# Side-chain swaps in a nanobody against uroporphyrin-III C-methyltransferase

Target, uroporphyrin-III C-methyltransferase: MIYIKRIYDKYTPEEGFRVLVERLWPRGISKEKAHIDLWMKDIAPSTELRKWFNHEDEKWEEFVKRYTIELSGNEEIGKLKELVKEHTKVTFVYSARNVEHNSAVALKNIVESIDSHIS

Starting nanobody, numbered sequentially along the chain: QLQLVESGGGLVQAGGSLRLSCTASGSIPPDGWFRQGPGKEREFVAYIGSRDGVTYYADSVKGRFTISRDNAKNTLYLQMNSLKSEDTAVYYCAAFDVYRGHVGMVWGKGTRVTVSS

Predicted complex (target, then binder):
């Protein structure tokens, strides 16, 4: 099971294995207080993609497509998929304020997606 | 039902050119090309944005491959120039289906490209 939680929200033990999926450590929270089991900064969208998206909701569909393309060549995606299989609960932790259109939401959807052929 | 059909593959000598086509039978337009070489995982080749037409290429094909789309024919193209033996692969057309934050990828059956020396 993959869950999503903002790093600034109150931690609970029920969140399982907590993976921080941001390129930079979030401001204003120490590693001791964050309860992060693994920081996977190289799974995060490229700086170029993040700047292009610039929190513009109208770009969300295209952002997800481009992030999927970045992840197809990313060696960390295999490690992340193994973690998801090995743990009952994995929580993708993010820092952005937009709870619907952030990179952790996109990442969860991409990891949970199955390639499909229609024919 | 959505179906992606690739064509244009074949045998070509190094330095040659091929043009691949992909026609979709449904409402989701194709927007990317991927390939799988012998003993390798499927890798990204090219993408064209549906709204802005901005193109994105893998480093290995930049300057040699050009992606384009004909919206009237619901057809995606890949012009491949200056082909090298390392371009030998099955080439797959792809369509991204993003719905309620869910990402699906629809693949064609692929078209084989063999580049001989």
């Amino acid at each position: 099971m993959i869950y999503i939680k903002r790093i600034y929200d109150k931690y609970t033990p029920e969140e399982g294995f907590r993976v921080l999926v941001e390129r930079l450590w979030p401001r204003g929270i120490s590693k001791e207080k964050a309860h992060i089991d693994l920081w996977m900064k190289d799974i995060a969208p490229s700086t170029e993609l993040r700047k292009w998206f610039n929190h513009e909701d109208e770009k969300w569909e295209e952002f997800v497509k481009r992030y999927t393309i970045e992840l197809s060549g990313n060696e960390e995606i295999g490690k992340l998929k193994e973690l998801v299989k090995e743990h009952t609960k994995v929580t993708f932790v993010y820092s952005a304020r937009n709870v619907e259109h952030n990179s952790a939401v996109a990442l969860k959807n991409i990891v949970e997606s199955i390639d499909s052929h229609i024919s | 039902q959505l179906q992606l059909v690739e064509s244009g593959g074949g045998l070509v000598q190094a330095g040659g050119s091929l043009r691949l086509s992909c026609t979709a039978s449904g409402s989701i337009p194709p927007d990317g090309w991927f390939r799988q070489g012998p003993g390798k995982e499927r890798e990204f080749v090219a993408y064209i944005g549906s709204r802005d037409g901005v193109t994105y290429y893998a480093d290995s094909v930049k300057g040699r491959f050009t992606i384009s789309r004909d919206n009237a024919k619901n057809t995606l193209y890949l012009q491949m120039n200056s082909l090298k033996s390392e371009d030998t692969a099955v080439y797959y057309c792809a369509a991204f289906d993003v719905y309620r934050g869910h990402v699906g990828m629809v693949w064609g059956k692929g078209t084989r490209v063999t580049v001989s020396s």

All structures, and all gains or losses in binding, are computed rather than measured.

## Design 1: Tyr47Met and Val106Ser

The binder's Tyr47 hydrogen-bonds to target Glu62 and rests against Glu62, Lys65 and Ile69, while its Val106 makes no steady contact. Versus the starting design, this pair is predicted to bind far worse. The variant cannot be placed reliably on the target, so losing the tyrosine's contacts is only a plausible cause. Neither swap is kept.

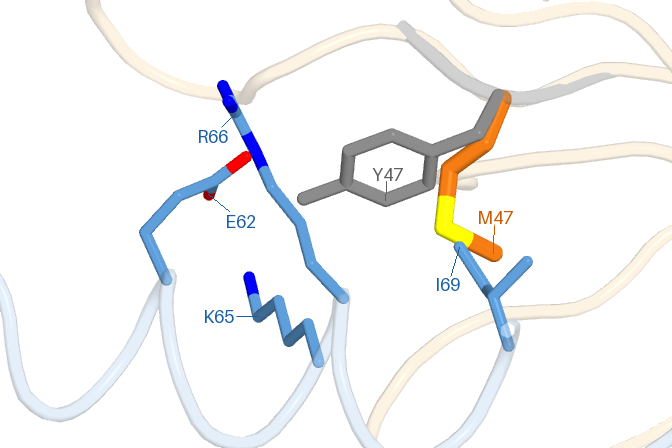
Tyr47Met overlaid on the earlier pose, with the old side chain gray, the new one orange, and target Glu62, Lys65, Arg66 and Ile69 blue. In every panel, a dashed line is a polar contact in that particular model; the text goes by what most predictions agree on, which may be fewer bonds.

## Design 2: Asp52Asn and Met105Leu

Binder Asp52 forms a salt bridge with target Arg66 but lies near the like-charged Glu62. Binder Met105 grazes target Thr68 and Ser116. In this variant, predicted binding is weaker than at the start.

Leu105 settles against target Thr68 and Ile118, but Asn52 has no steady partner and binder Val98 leaves target Val64. The salt bridge may be worth more than relief from repulsion. Both swaps are dropped.

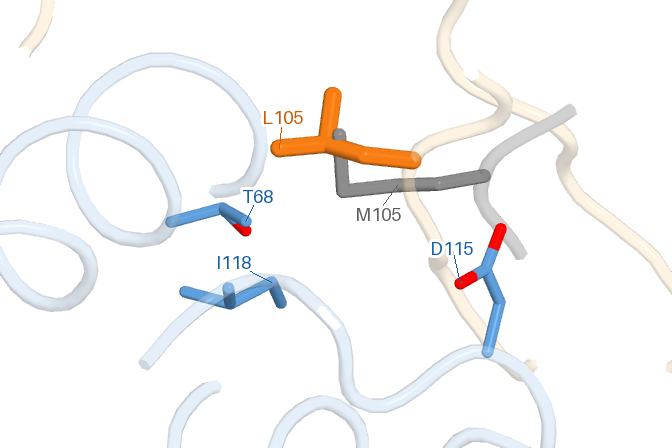
Met105Leu beside target Thr68, Asp115 and Ile118.

## Design 3: Gly49Ser

Binder Gly49, which has no side chain, only brushes target Glu62. The binder with Gly49Ser is a stronger predicted hit than the start. Serine hydrogen-bonds to Glu62, and binder Arg51 now leans on the same glutamate. A small hydroxyl group seems well placed to reach this carboxylate. The variant becomes the best design so far, and the next swaps build on it.

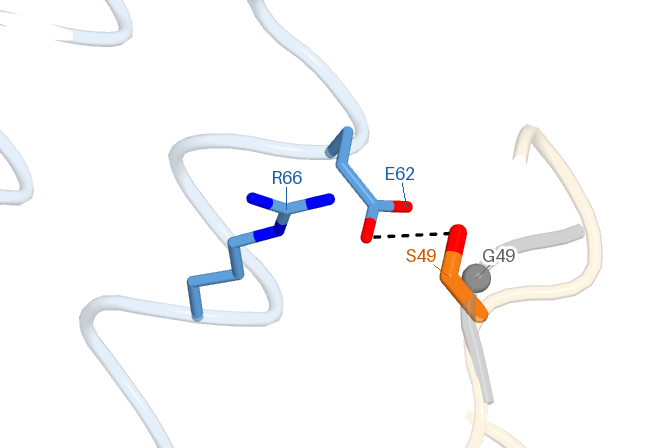
Gly49Ser with target Glu62 and Arg66.

## Design 4: Val103Leu and Gly104Ile

Binder Val103 touches target Val64 and has a backbone hydrogen bond to Ser113, while binder Gly104 has no steady contact. Versus the best design so far, the pair is predicted to bind about equally well.

Leu103 keeps both interactions and Ile104 meets target Ser113, but binder Val98 loses target Glu61, Val64 and Lys65. Gain and loss may cancel, and the pair is not kept.

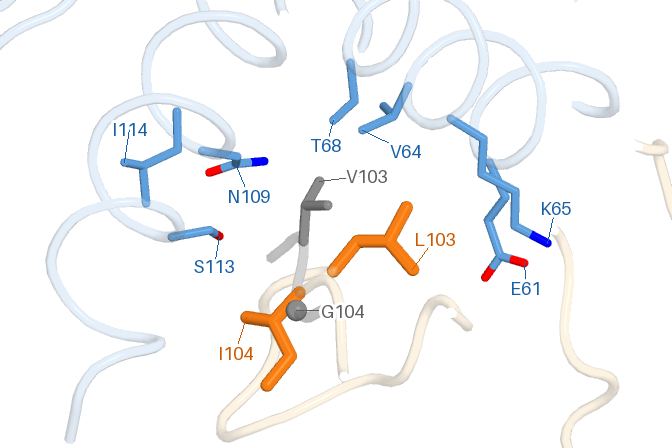
Val103Leu and Gly104Ile among target Glu61, Val64, Lys65 and Ser113.

## Design 5: Ser49Thr

Binder Ser49 hydrogen-bonds to target Glu62. In the Ser49Thr variant, modelled binding is far weaker than in the best design so far.

Threonine touches Glu62 without the hydrogen bond. Binder Arg51 and Asp52 both part from that glutamate, and Asp52 loses its salt bridge to target Arg66. The extra methyl group probably misdirects the hydroxyl and disturbs the neighbouring loop, so serine stays.

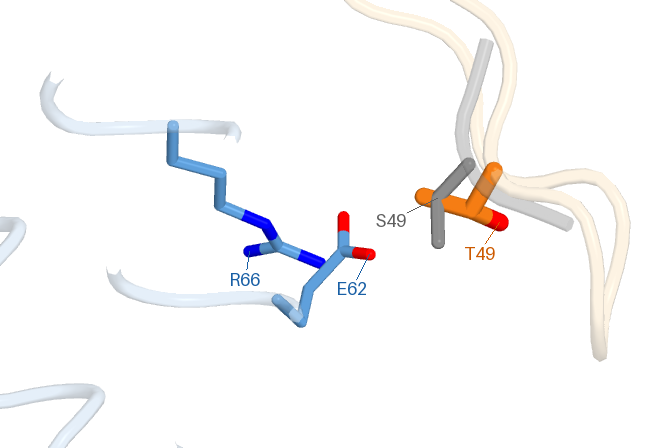
Ser49Thr with target Glu62 and Arg66.

## Design 6: Val103Leu and Met105Thr

Binder Val103 contacts target Val64 and Ser113, while binder Met105 skims target Thr68, Ser116, His117 and Ile118. The binder with both swaps is a predicted hit comparable to the best design so far.

Leu103 lies against target Asn109, Ile110 and Ser113 without the backbone hydrogen bond, and Thr105 has no steady contact. Methionine's light touches may matter little here. Neither swap is carried forward.

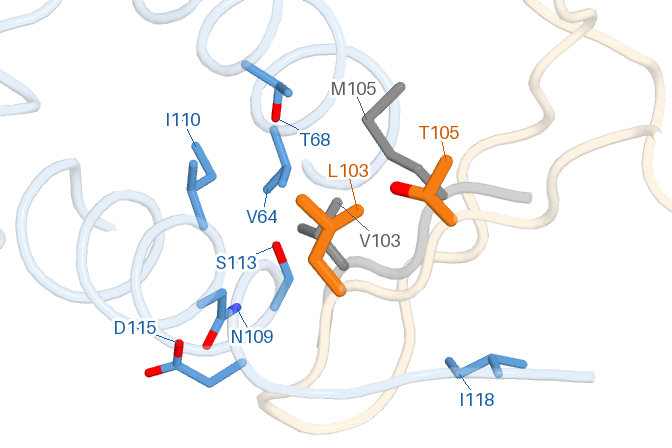
Val103Leu and Met105Thr near target Thr68, Asn109, Ile110 and Ser113.

## Design 7: Tyr47Val and Val106Ala

Binder Tyr47 hydrogen-bonds to target Glu62 and covers Lys65 and Ile69, while binder Val106 just reaches target Ile118. Versus the best design so far, these swaps are predicted to bind far worse, and they are discarded. No dependable binding arrangement emerges. Valine probably lacks the reach to replace tyrosine, though Val106Ala may contribute.

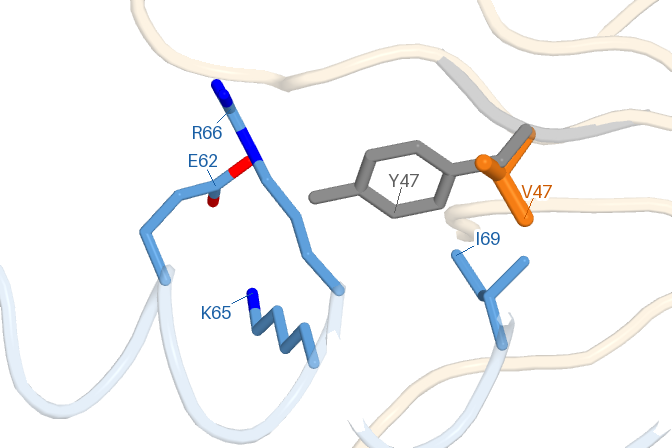
Tyr47Val overlaid on the earlier pose, with target Glu62, Lys65, Arg66 and Ile69.

## Design 8: Val103Leu

Binder Val103, which touches target Val64 and has a backbone hydrogen bond to Ser113, now changes alone. In this variant, computed binding is about as strong as in the best design so far.

Leucine keeps the hydrogen bond and exchanges Val64 for packing against target Thr68, Ile110 and Ser113. This looks like an even trade, and it is not adopted.

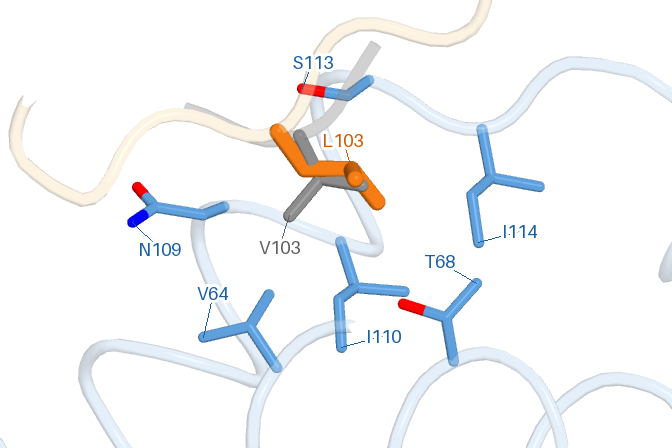
Val103Leu among target Val64, Thr68, Ile110 and Ser113.

## Design 9: Tyr99Ser and Gly104Ile

Neither Tyr99 nor Gly104 of the binder touches the target steadily. The binder with both swaps is a stronger predicted hit than the best design so far, and both are kept.

Ser99 only grazes target Glu61, and Ile104 target Ile114. However, binder Val103 moves from target Val64 onto Ser113, and the backbones of binder Val103 and Met105 now hydrogen-bond to that of target Ile114. Replacing a flexible glycine may favor this strand pairing, but Gly104Ile brings no net gain in design 4, so the credit belongs to the pair.

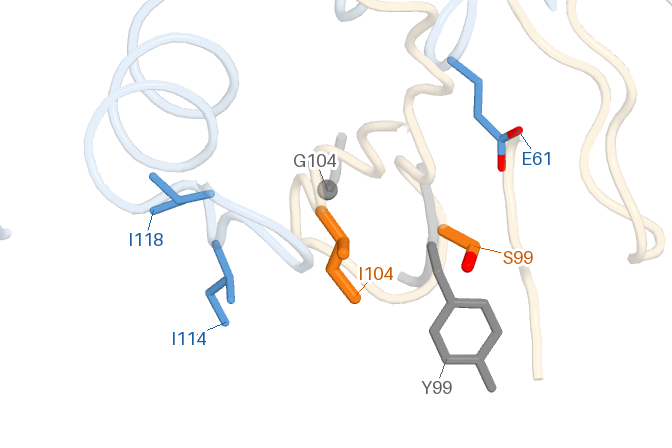
Gly104Ile and Tyr99Ser with target Glu61, Ile114 and Ile118.

## Design 10: Val103Leu and Met105Ile

Binder Val103 sits against target Asn109, Ile110 and Ser113 and pairs with the Ile114 backbone. Binder Met105 pairs with the backbones of target Ile114 and Ser116. Versus the best design so far, these swaps are predicted to bind better, and both are carried forward.

Those contacts persist, and binder Trp107 adds backbone pairing with target Ser116. Isoleucine is beta-branched and favors extended strands, which may help lengthen the pairing, although neither swap is tested alone in this background.

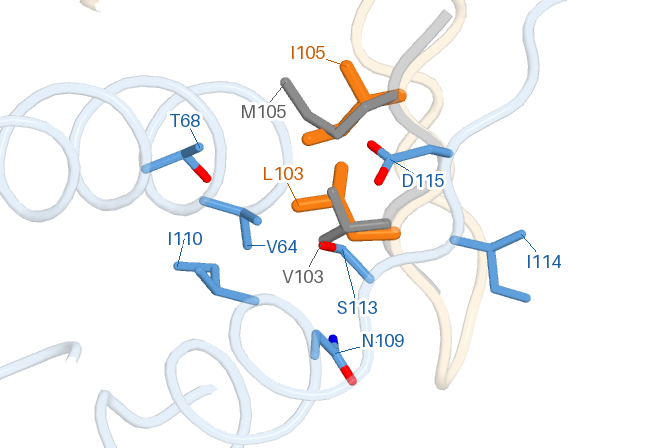
Val103Leu and Met105Ile along target Asn109, Ile110, Ser113 and Ile114.

## Design 11: Ile104Val

Binder Ile104 lightly touches target Ile114 and Ser116. In the Ile104Val variant, predicted binding is about as strong as in the best design so far. Valine makes the same faint contacts, suggesting that isoleucine's extra carbon adds little. With no clear gain, isoleucine stays.

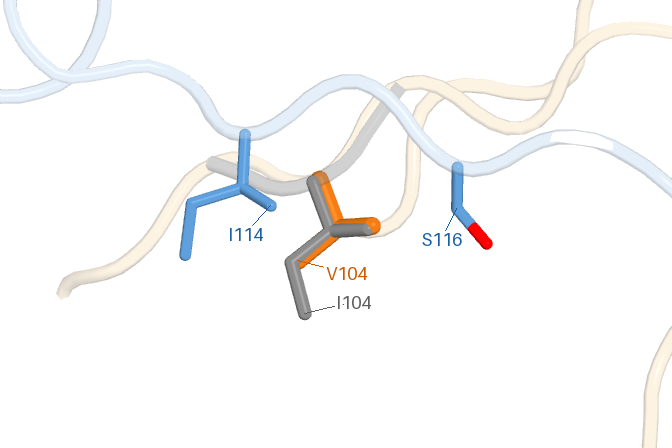
Ile104Val beside target Ile114 and Ser116.

## Design 12: Tyr47Arg and Ser49Thr

Binder Tyr47 and Ser49 both hydrogen-bond to target Glu62, and the tyrosine also rests on target Lys65 and Ile69. The binder with both swaps is a far weaker predicted hit than the best design so far.

Arg47 keeps the packing and forms a salt bridge with Glu62, but brings positive charge near target Lys65 and Arg66. Thr49 scarcely reaches Glu62, and binder Arg51 loses target Glu58, Lys59 and Glu62. Ser49Thr alone is very costly in design 5, so arginine's share is uncertain.

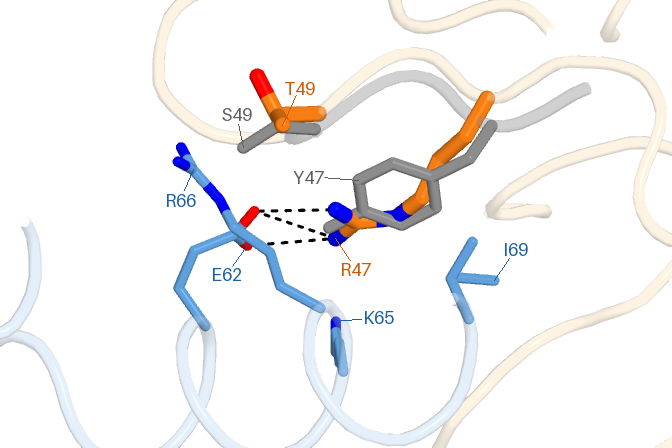
Tyr47Arg and Ser49Thr facing target Glu62, Lys65, Arg66 and Ile69.

## Design 13: Val98His and His102Leu

Binder Val98 nestles among target Glu61, Val64 and Lys65, while binder His102 brushes target Asn109. Versus the best design so far, the pair is predicted to bind worse.

Leu102 presses on Asn109, but His98 and binder Asp31 lose packing against target Lys65. Binder Leu103 shifts its packing from target Ile110 and Ser113 to Val64, gaining backbone hydrogen bonds. Histidine may be too bulky and polar for valine's niche.

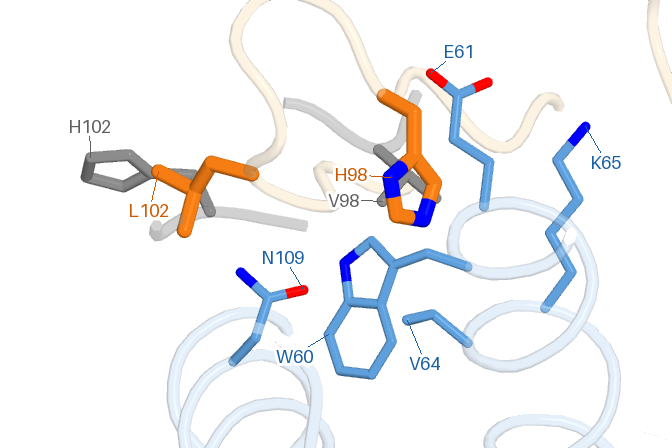
Val98His and His102Leu with target Glu61, Val64, Lys65 and Asn109.

## Design 14: Arg51Val and Gly101Asn

Binder Arg51 hydrogen-bonds to the backbone of target Glu58 and lies along Lys59 and Glu62. Binder Gly101 skims target Asn109. In this variant, modelled binding is about as strong as in the best design so far.

Val51 retains only the Glu62 contact, and Asn101 still just skims Asn109. Arginine's longer reach therefore seems dispensable, though the pair is not kept.

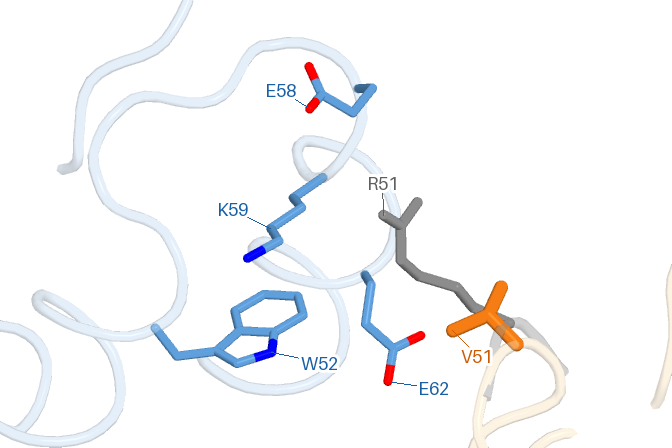
Arg51Val near target Trp52, Glu58, Lys59 and Glu62.

## Design 15: Val98His and Ile104Val

Binder Val98 contacts target Glu61, Val64 and Lys65, and binder Ile104 grazes target Ile114 and Ser116. The binder with these swaps is a weaker predicted hit than the best design so far.

His98 again misses Lys65, Val104 has no steady contact, and binder Trp107 loses a hydrogen bond to target Asp115. Because Ile104Val alone is neutral, histidine is the likely cause.

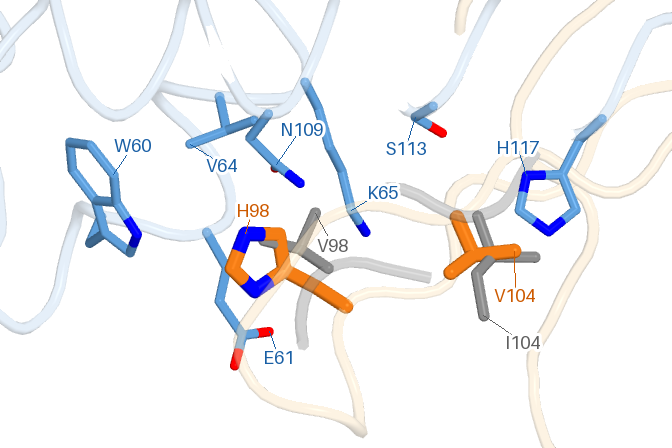
Val98His and Ile104Val with target Glu61, Val64, Lys65 and Ser113.

## Design 16: Ser50Thr

Binder Ser50 makes only glancing contact with target Lys65. Versus the best design so far, Ser50Thr is predicted to bind about equally well, and it is not adopted. Threonine's contact is just as light. Unlike position 49, this site apparently has room for a methyl group.

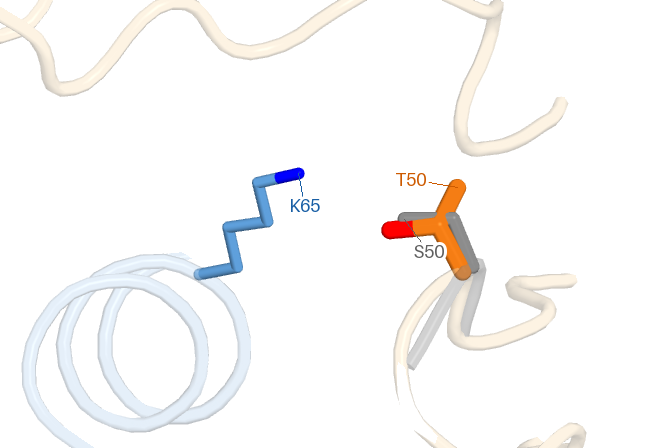
Ser50Thr beside target Lys65.

## Design 17: Val98Lys and Ile104Glu

Binder Val98 fits against target Glu61, Val64 and Lys65, while binder Ile104 brushes target Ile114 and Ser116. In this variant, computed binding is weaker than in the best design so far.

Lys98 forms a salt bridge with Glu61 but loses Val64 and Lys65, and Glu104 hardly reaches target Ser113. The binder shifts, its Phe96 leaving target Ile69 and its Leu103 trading target Ile110 and Ser113 for Glu61 and Val64. The new ion pair seems not to repay the disturbed packing, though either swap could be responsible.

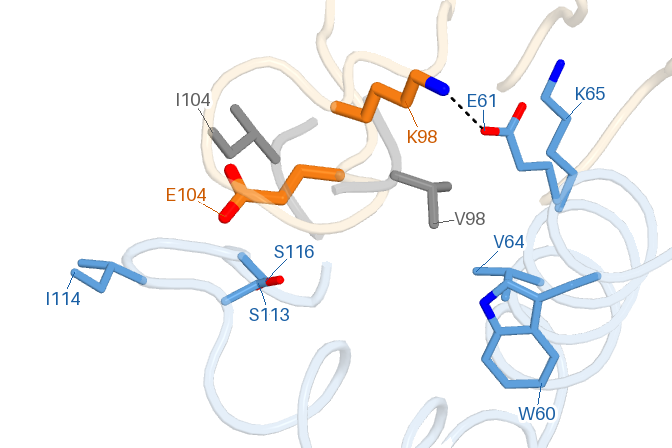
Val98Lys and Ile104Glu among target Glu61, Val64, Lys65 and Ser113.

## Design 18: Arg51Gly and Phe96Tyr

Binder Arg51 reaches target Glu58, Lys59 and Glu62, and binder Phe96 lies across target Lys65, Thr68 and Ile69. The binder with both swaps is a far weaker predicted hit than the best design so far.

Gly51 makes no steady contact, and Tyr96 loses Ile69. The added hydroxyl may suit this nonpolar spot poorly, and glycine may loosen its loop, but the effects cannot be separated.

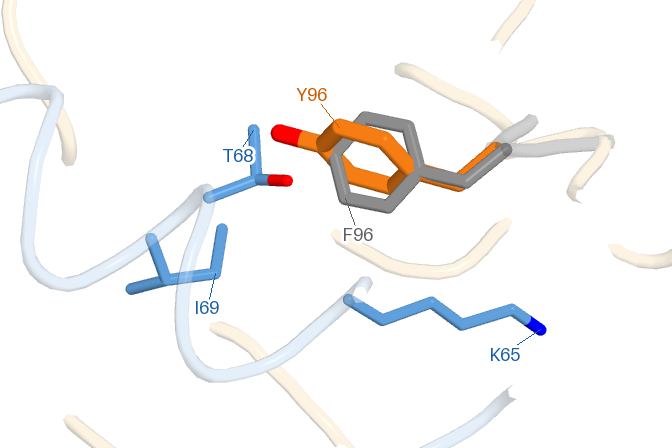
Phe96Tyr with target Lys65, Thr68 and Ile69.

## Design 19: Tyr47Met and Arg100Gln

Binder Tyr47 hydrogen-bonds to target Glu62 and rests on Lys65 and Ile69, whereas binder Arg100 has no steady partner. Versus the best design so far, the pair is predicted to bind worse.

Met47 preserves the packing without the hydrogen bond, Gln100 stays unengaged, and binder Arg51 loses target Lys59. The missing tyrosine hydroxyl is a plausible cause, though it is not isolated.

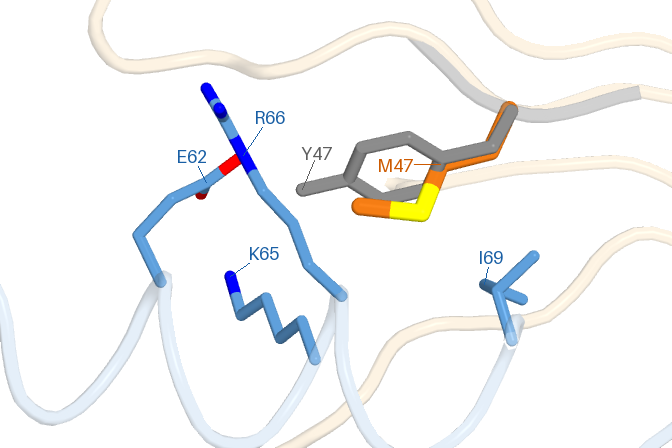
Tyr47Met facing target Glu62, Lys65, Arg66 and Ile69.

## What this target wants from a binder

Design 10 is the best overall, carrying Gly49Ser, Tyr99Ser, Val103Leu, Gly104Ile and Met105Ile. It is predicted to bind far better than the start, with a confidently modelled interface.

Its sequence: QLQLVESGGGLVQAGGSLRLSCTASGSIPPDGWFRQGPGKEREFVAYISSRDGVTYYADSVKGRFTISRDNAKNTLYLQMNSLKSEDTAVYYCAAFDVSRGHLIIVWGKGTRVTVSS

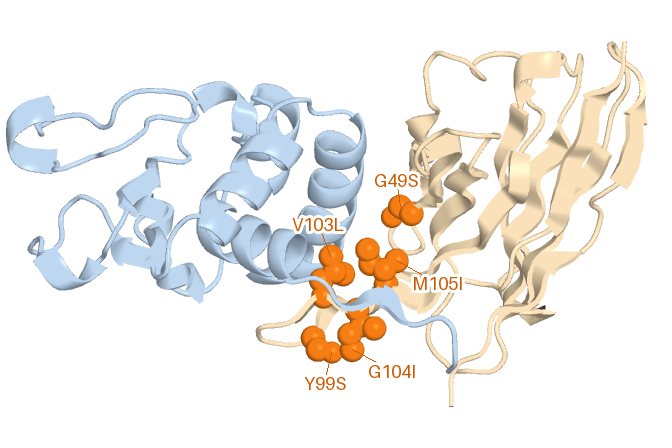
The final complex, with the target pale blue, the binder pale orange and side chains that differ from the start as orange spheres.

Along the target helix from Glu61 to Ile69, the predictions favor well-placed polar groups beside nonpolar packing. Binder Tyr47 and Ser49 offer hydrogen bonds to target Glu62, while binder Asp31 and Asp52 pair with target Lys65 and Arg66, respectively. The binder's Phe44, Phe96 and compact Val98 supply hydrophobic surfaces, and its Tyr56 also engages Arg66. Positions 31, 44 and 56 are untested.

At the target strand from Ile114 to Ser116, the predictions favor backbone pairing through binder positions 103, 105 and 107, with an aliphatic side chain at 103 and beta-branched ones at 104 and 105. Elsewhere, the binder tolerates threonine at 50, and valine at 51 together with asparagine at 101.

The predictions most clearly disfavor threonine at binder position 49. Judging from paired swaps, they also argue against replacing Tyr47, neutralizing Asp52, placing histidine or lysine at 98, and combining Gly51 with Tyr96. A new salt bridge does not ensure better predicted binding when the contacts around it suffer.